# Substitutions in an antibody Fv designed against Ppha_2415

The target was Ppha_2415, a UPF0235 protein from Pelodictyon phaeoclathratiforme.

Target sequence: MIELREKNGSAVFVVKAQPRSSKSRVCGLYNGGLKVNLKAAPVDDAANRECCELFSKLFRIPPSRVHILSGQSSRTKTVMVEGISSKAAALVLEPFG

Its site combined basic residues (K23, R25, K39, K57 and R60) with hydrophobic ones on helices (L54, L58, L91, V92, P95 and F96).

Starting Fv: VH: QVQLVQSGGGLVQPGGSLRVSCAASGFPISLFDMDWVRQAPGKGFEWVGRSSPGIDSYTTEYAASVRGRFTISRHTSEDLLYLELNTVKTEDTAVYFCARTLTTPTSDLDIYLFTQIWGQGTMVTVSS VL: DIQMTQSPSSVSASVGDRVIITCRASQGISDNLAWYQQKPGRAPRLLIYDTDLLKSGVPSRFSGRGSGTEFTLTINSLQPEDFATYYCQQTKSSSWTFGGGTKVEIK

The predicted pose of the binder on its target:
Amino acid sequence: MIELREKNGSAVFVVKAQPRSSKSRVCGLYNGGLKVNLKAAPVDDAANRECCELFSKLFRIPPSRVHILSGQSSRTKTVMVEGISSKAAALVLEPFG
Amino acid sequence: QVQLVQSGGGLVQPGGSLRVSCAASGFPISLFDMDWVRQAPGKGFEWVGRSSPGIDSYTTEYAASVRGRFTISRHTSEDLLYLELNTVKTEDTAVYFCARTLTTPTSDLDIYLFTQIWGQGTMVTVSS
Amino acid sequence: DIQMTQSPSSVSASVGDRVIITCRASQGISDNLAWYQQKPGRAPRLLIYDTDLLKSGVPSRFSGRGSGTEFTLTINSLQPEDFATYYCQQTKSSSWTFGGGTKVEIK
Repeated sequence: MIELREKNGSAVFVVKAQPRSSKSRVCGLYNGGLKVNLKAAPVDDAANRECCELFSKLFRIPPSRVHILSGQSSRTKTVMVEGISSKAAALVLEPFG
Repeated sequence: QVQLVQSGGGLVQPGGSLRVSCAASGFPISLFDMDWVRQAPGKGFEWVGRSSPGIDSYTTEYAASVRGRFTISRHTSEDLLYLELNTVKTEDTAVYFCARTLTTPTSDLDIYLFTQIWGQGTMVTVSS
Repeated sequence: DIQMTQSPSSVSASVGDRVIITCRASQGISDNLAWYQQKPGRAPRLLIYDTDLLKSGVPSRFSGRGSGTEFTLTINSLQPEDFATYYCQQTKSSSWTFGGGTKVEIK
């Protein structure tokens, strides 16, 4: 199952990004976090923006409410979905784990 | 346990009306797109319509074949989804499935939905 | 609407066989295709979404390939529980359309 934390009412989880992929998508569970494929390179704003857009669409929230708390230059990123409790996030992410 | 349990259905005369209900357990339907899909006897599937989650104001969309005749609604505090079939025709005879759908962010970051959890199906027969 | 054409309409196979089912879209749908399994009197079961992503709990003998307009579902080493009807579904447009189905029967 995905490992979720909560910070001020917002779910937090780990994402393992695979950069330079042919398409952008959420792939499934990986070591307690989520594996995602990103088209962009791993070290610029485009990759982080793409990651936020994936989760904004999955959680049906604006991209501005998806934050990368750490790992902006890393394949392993800590992502927060603002205003979505860890319980609610677990329900949305359940199909992937 | 996450599941969808349907009720209602049965026999209805052409031109009549019928309601099919879908009860969710284990999740709040307000967080998900909820769909209706039908399967005529011995046939494949036809999408009927969709109700959006609460963040998208529960808007509805319908297949052309049923638009203006069918209505999707929710009782969100009870986690119930309804399909009201009005002015029914014999070609509406089918097993009706409710479904929880998941938004998948795909290659162009477009929102595309797939049916991950299905109800057990409810037979609606339209016959004189 | 985007029309989905499945072939074959049925296939007779033995346990252990490799079965390939083809789905063609009337226009490009990128990778927006799902595969479902349905047994008689039952609701369908999602196998694969987004062309090649296995749903959690689906055996690895199922695989999907394709892009654009041509897609395949492969069942490697058919098992007794795999005798069912299989459907593809395009998810490119919000108005979903499904293939006509492929019935996999015991030989």

Binder residues are marked heavy or light and numbered sequentially along each chain; unmarked residues belong to the target. Structures and binding effects were all computed, so experiments might disagree. Each mutant was compared with the template, the best design up to that point.

## 1. Heavy L31→M

Heavy L31→M improved predicted binding and became the template. In CDR-H1, the leucine had only grazed A88 and L91, whereas methionine settled against both. Its longer, flexible side chain probably reached this nonpolar patch more easily.

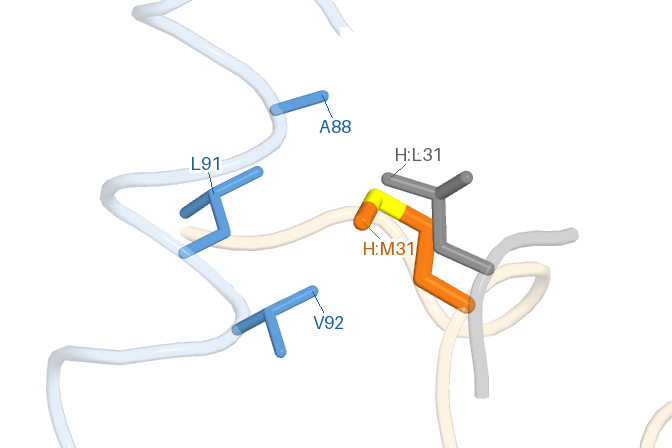
Heavy L31→M with target A88, L91 and V92, showing the old side chain in gray, the new in orange and target residues in blue. In every panel, a dashed line is a polar contact in that particular model; the discussion ignores those that don't recur across predictions.

## 2. Heavy L109→I / light D50→F

Heavy L109→I / light D50→F ranked far worse and was discarded. In CDR-H3, leucine had touched S24, E53, L54 and K57; isoleucine kept only K57. In CDR-L2, phenylalanine lay against R25 and preserved the backbone hydrogen bond to it, but the aspartate's salt bridges to K23 and R25 were gone. Either loss could have been responsible, and a new bridge from light D31 to R25 did not compensate.

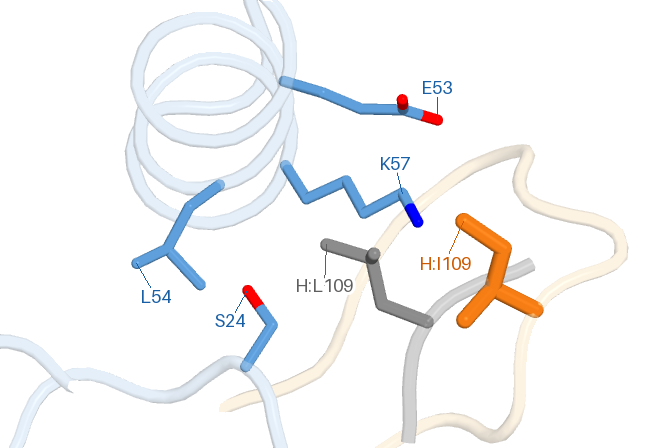
Heavy L109→I with target S24, E53, L54 and K57.

## 3. Heavy L102→V / heavy Q116→D

The calculation favored heavy L102→V / heavy Q116→D, and both CDR-H3 substitutions were carried forward. Valine retained P95 but gave up F96, while aspartate lost the glutamine's contact with P95 and sat near the like-charged E94. Neither looked helpful locally, so the benefit may have come from adjustments around them. Heavy V2 reached E94, heavy F32 moved from L91 to P95, and heavy S107 met S24, although heavy D33 lost its salt bridge to R60.

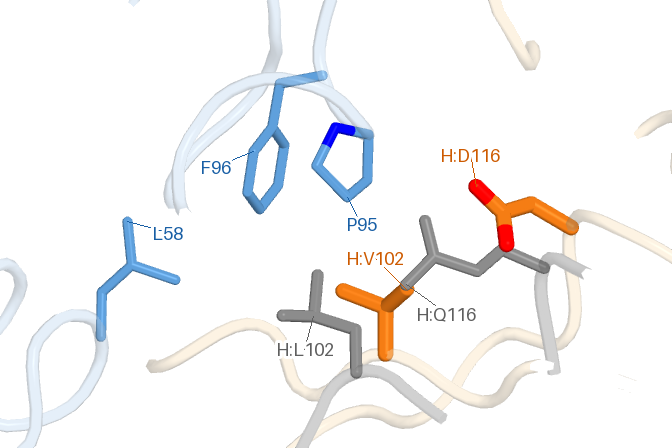
Heavy L102→V / heavy Q116→D with target L58, P95 and F96.

## 4. Light Y49→V / light L53→I

Predicted affinity decreased with light Y49→V / light L53→I, so the template stayed. The framework tyrosine had brushed C27 and F96, and valine held neither. Isoleucine in CDR-L2 touched R25 and C27, as leucine had. The missing ring or the altered branching may have loosened the fit, but the pair could not distinguish them.

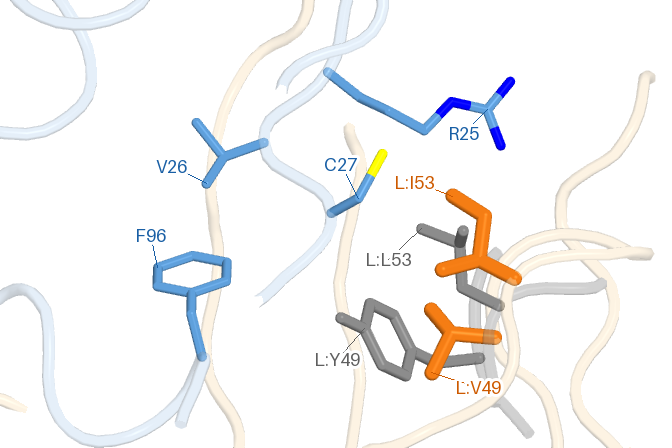
Light Y49→V / light L53→I with target R25, V26, C27 and F96.

## 5. Heavy F32→S

Heavy F32→S was disfavored by the calculation and dropped. The CDR-H1 phenylalanine had rested on P95, while serine made no lasting target contact. Heavy P105 also came away from L54 and L58. Aromatic rings pair well with proline, and a small polar side chain presumably could not replace that surface.

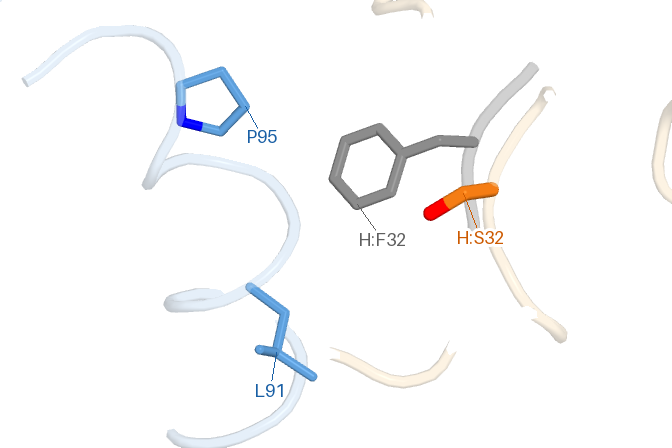
Heavy F32→S with target L91 and P95.

## 6. Heavy I55→P / heavy T103→V

Heavy I55→P / heavy T103→V reduced predicted binding and was not kept. Isoleucine in CDR-H2 had lain against R60, a contact that proline lost. In CDR-H3, threonine had skimmed L58, R60 and F96, and valine skimmed only L58. Poorer coverage of R60 was a plausible cause, as was proline's restriction of the loop backbone.

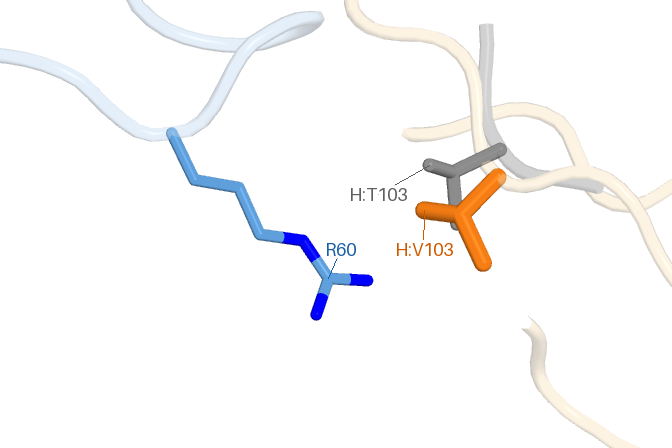
Heavy T103→V with target R60.

## 7. Heavy I55→V / heavy P105→V

With heavy I55→V / heavy P105→V, predicted binding was essentially unchanged, and the template stood. Heavy V55 still touched R60. Heavy V105 joined it there, abandoning the proline's contacts with V26, L54, K57 and L58. Heavy T104 took over K57 and L58, and heavy T103 hydrogen-bonded to R60, suggesting that CDR-H3 had found a comparable arrangement.

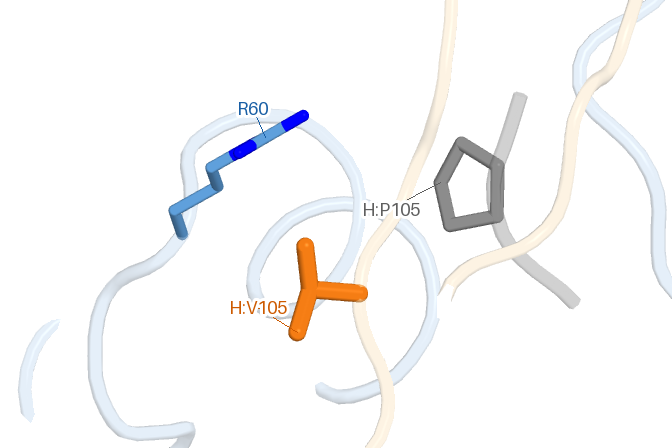
Heavy P105→V with target R60, the old binder superimposed on the new pose.

## 8. Heavy D110→S / light D50→S

Heavy D110→S / light D50→S ranked about level with the template and was not adopted. The CDR-H3 substitution removed only a marginal contact with K57. Light S50 kept the hydrogen bond to R25, which used the binder's backbone and needed no carboxylate. In this template, both charges appeared dispensable.

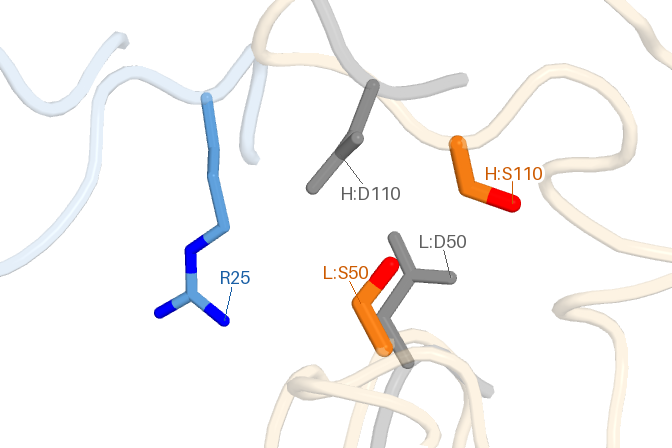
Heavy D110→S / light D50→S with target R25.

## 9. Heavy F114→T

Heavy F114→T ranked worse, leaving the template in place. This CDR-H3 phenylalanine had leaned against F96, whereas threonine found no steady partner. Heavy T104 also lost F96, and heavy P105 lost L54. New contacts with R60, including a salt bridge from heavy D33, apparently could not make up for the hydrophobic packing.

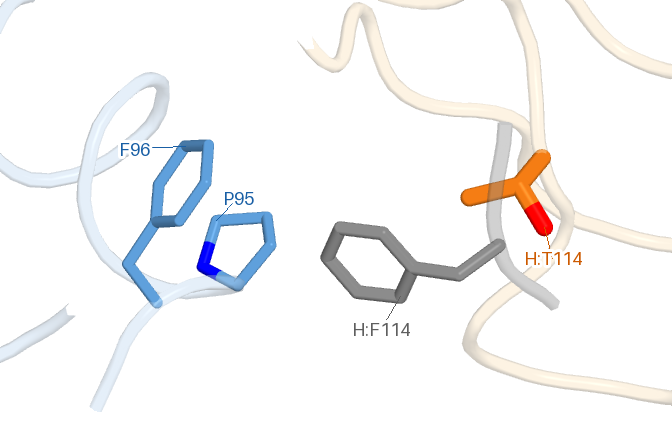
Heavy F114→T with target P95 and F96.

## 10. Heavy T104→A

Predicted affinity increased with heavy T104→A, which became the template. Alanine touched F96 just as threonine had, and the gains lay elsewhere in CDR-H3. Heavy R100 met P95, heavy T106 met K23, and heavy Y112 hydrogen-bonded to the V26 backbone. The smaller, nonpolar residue may have let the loop seat more closely.

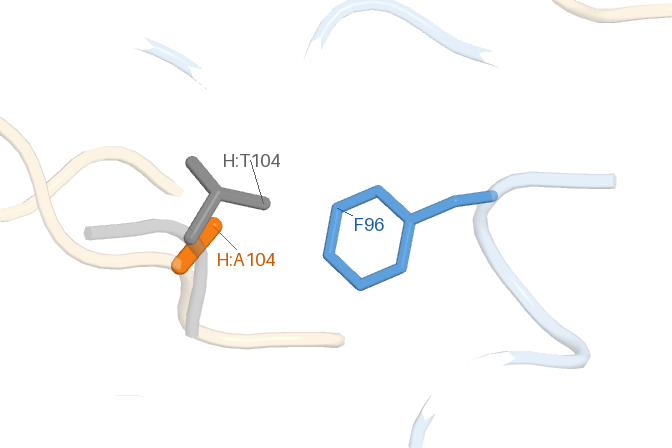
Heavy T104→A with target F96.

## 11. Heavy S107→L / light D52→E

The calculation disfavored heavy S107→L / light D52→E, and neither was retained. Leucine in CDR-H3 spread across S24, E50, E53, L54 and K57, but the serine's hydrogen bonds to the S24 backbone disappeared. Glutamate in CDR-L2 maintained the salt bridge to R25. A bulky hydrophobe may have suited those largely polar surroundings poorly, though the longer acid could also have contributed.

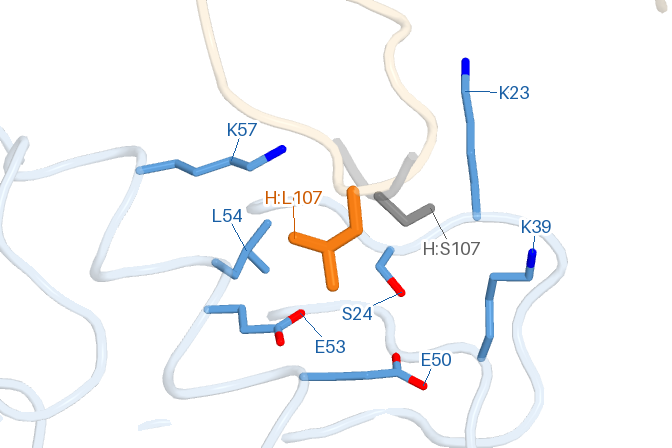
Heavy S107→L with target K23, S24, K39, E50, E53, L54 and K57.

## 12. Heavy S107→A / light D31→S

Heavy S107→A / light D31→S left predicted binding about the same, so the template was kept. Alanine lost the hydrogen bonds to S24 but formed one to K57 through its backbone. In CDR-L1, serine replaced the salt bridge to K23 with a hydrogen bond. The new polar contacts may have offset the old, and the S24 bonds did not seem essential.

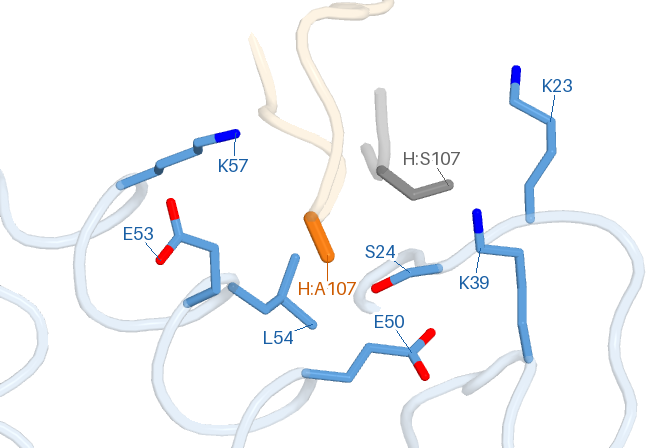
Heavy S107→A with target K23, S24, K39, E50, E53, L54 and K57.

## 13. Heavy S52→K

Heavy S52→K made no appreciable difference to predicted affinity and was not carried forward. Neither residue at this CDR-H2 position engaged the target consistently, which probably explained why an added positive charge was tolerated despite the basic site.

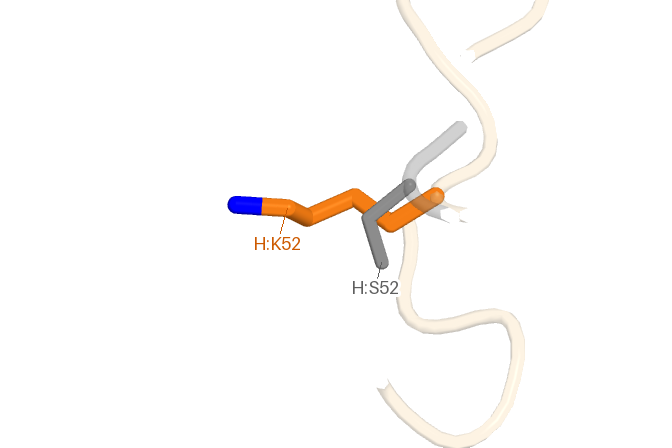
Heavy S52→K, with no target residue near enough to draw.

## 14. Light L53→V

Predicted binding was reduced by light L53→V, and the template kept its leucine. Both side chains touched R25 and C27, so their contacts alone did not explain the result. Farther away, new hydrogen bonds appeared, while heavy P28 lost L91 and heavy T106 lost K23. Together with mutant 4, this hinted that β-branched residues fitted here less well.

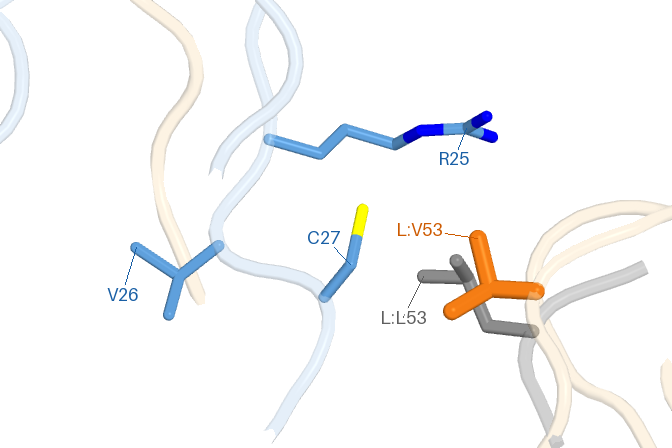
Light L53→V with target R25, V26 and C27.

## 15. Heavy R100→H / heavy Y112→I

Predicted affinity decreased sharply with heavy R100→H / heavy Y112→I, and the mutant was rejected. Arginine had formed a salt bridge with E94 and rested against P95; tyrosine had lain along R25 and hydrogen-bonded to the V26 backbone. Histidine is shorter and mostly neutral, isoleucine has no hydroxyl, and neither held the target. The pose shifted, and heavy M31 and heavy F32 lost their hydrophobic contacts. One or both of these CDR-H3 residues had probably anchored the Fv.

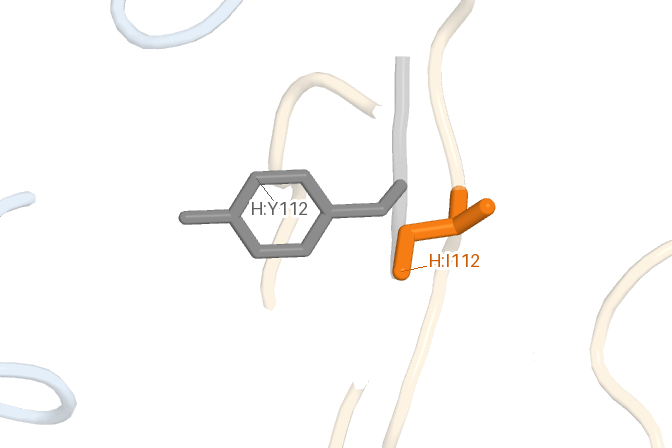
Heavy Y112→I, with the old binder superimposed on the new pose and no target residue near enough to draw.

## The final design and what the target wants

The best design was mutant 10, carrying heavy L31→M / heavy L102→V / heavy T104→A / heavy Q116→D. It ranked far better than the start, and its interface was predicted with confidence.

Final Fv: VH: QVQLVQSGGGLVQPGGSLRVSCAASGFPISMFDMDWVRQAPGKGFEWVGRSSPGIDSYTTEYAASVRGRFTISRHTSEDLLYLELNTVKTEDTAVYFCARTVTAPTSDLDIYLFTDIWGQGTMVTVSS VL: DIQMTQSPSSVSASVGDRVIITCRASQGISDNLAWYQQKPGRAPRLLIYDTDLLKSGVPSRFSGRGSGTEFTLTINSLQPEDFATYYCQQTKSSSWTFGGGTKVEIK

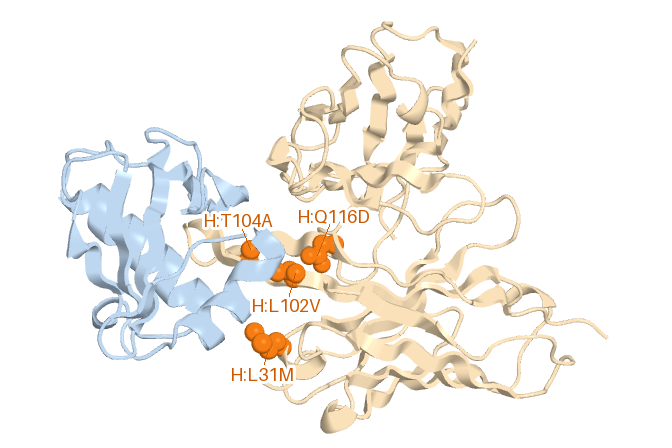
The final complex, with the target in pale blue, the binder in pale orange and side chains that differ from the start as orange spheres.

The predictions favored hydrophobic cover for the target's C-terminal helix: methionine at heavy 31 against L91 and V92, and phenylalanines at heavy 32 and heavy 114 around P95 and F96. Beside F96, a small alanine was preferred to threonine at heavy 104. Heavy V102 and heavy D116 were favored as a pair, with their separate effects unknown.

They also favored keeping arginine at heavy 100 for E94 together with tyrosine at heavy 112 for R25 and V26, and leucine at light 53 against R25 and C27. Light D31, light D50 and light D52 supplied acids for K23 and R25, although serine was tolerated at each of the first two in double mutants.

By these calculations, the changes to avoid were small polar replacements for the two phenylalanines, valine at light 53, and removing heavy R100 and heavy Y112 together. Proline at heavy 55, leucine at heavy 107, isoleucine at heavy 109 and phenylalanine at light 50 were also suspect, though each was tested only alongside another substitution.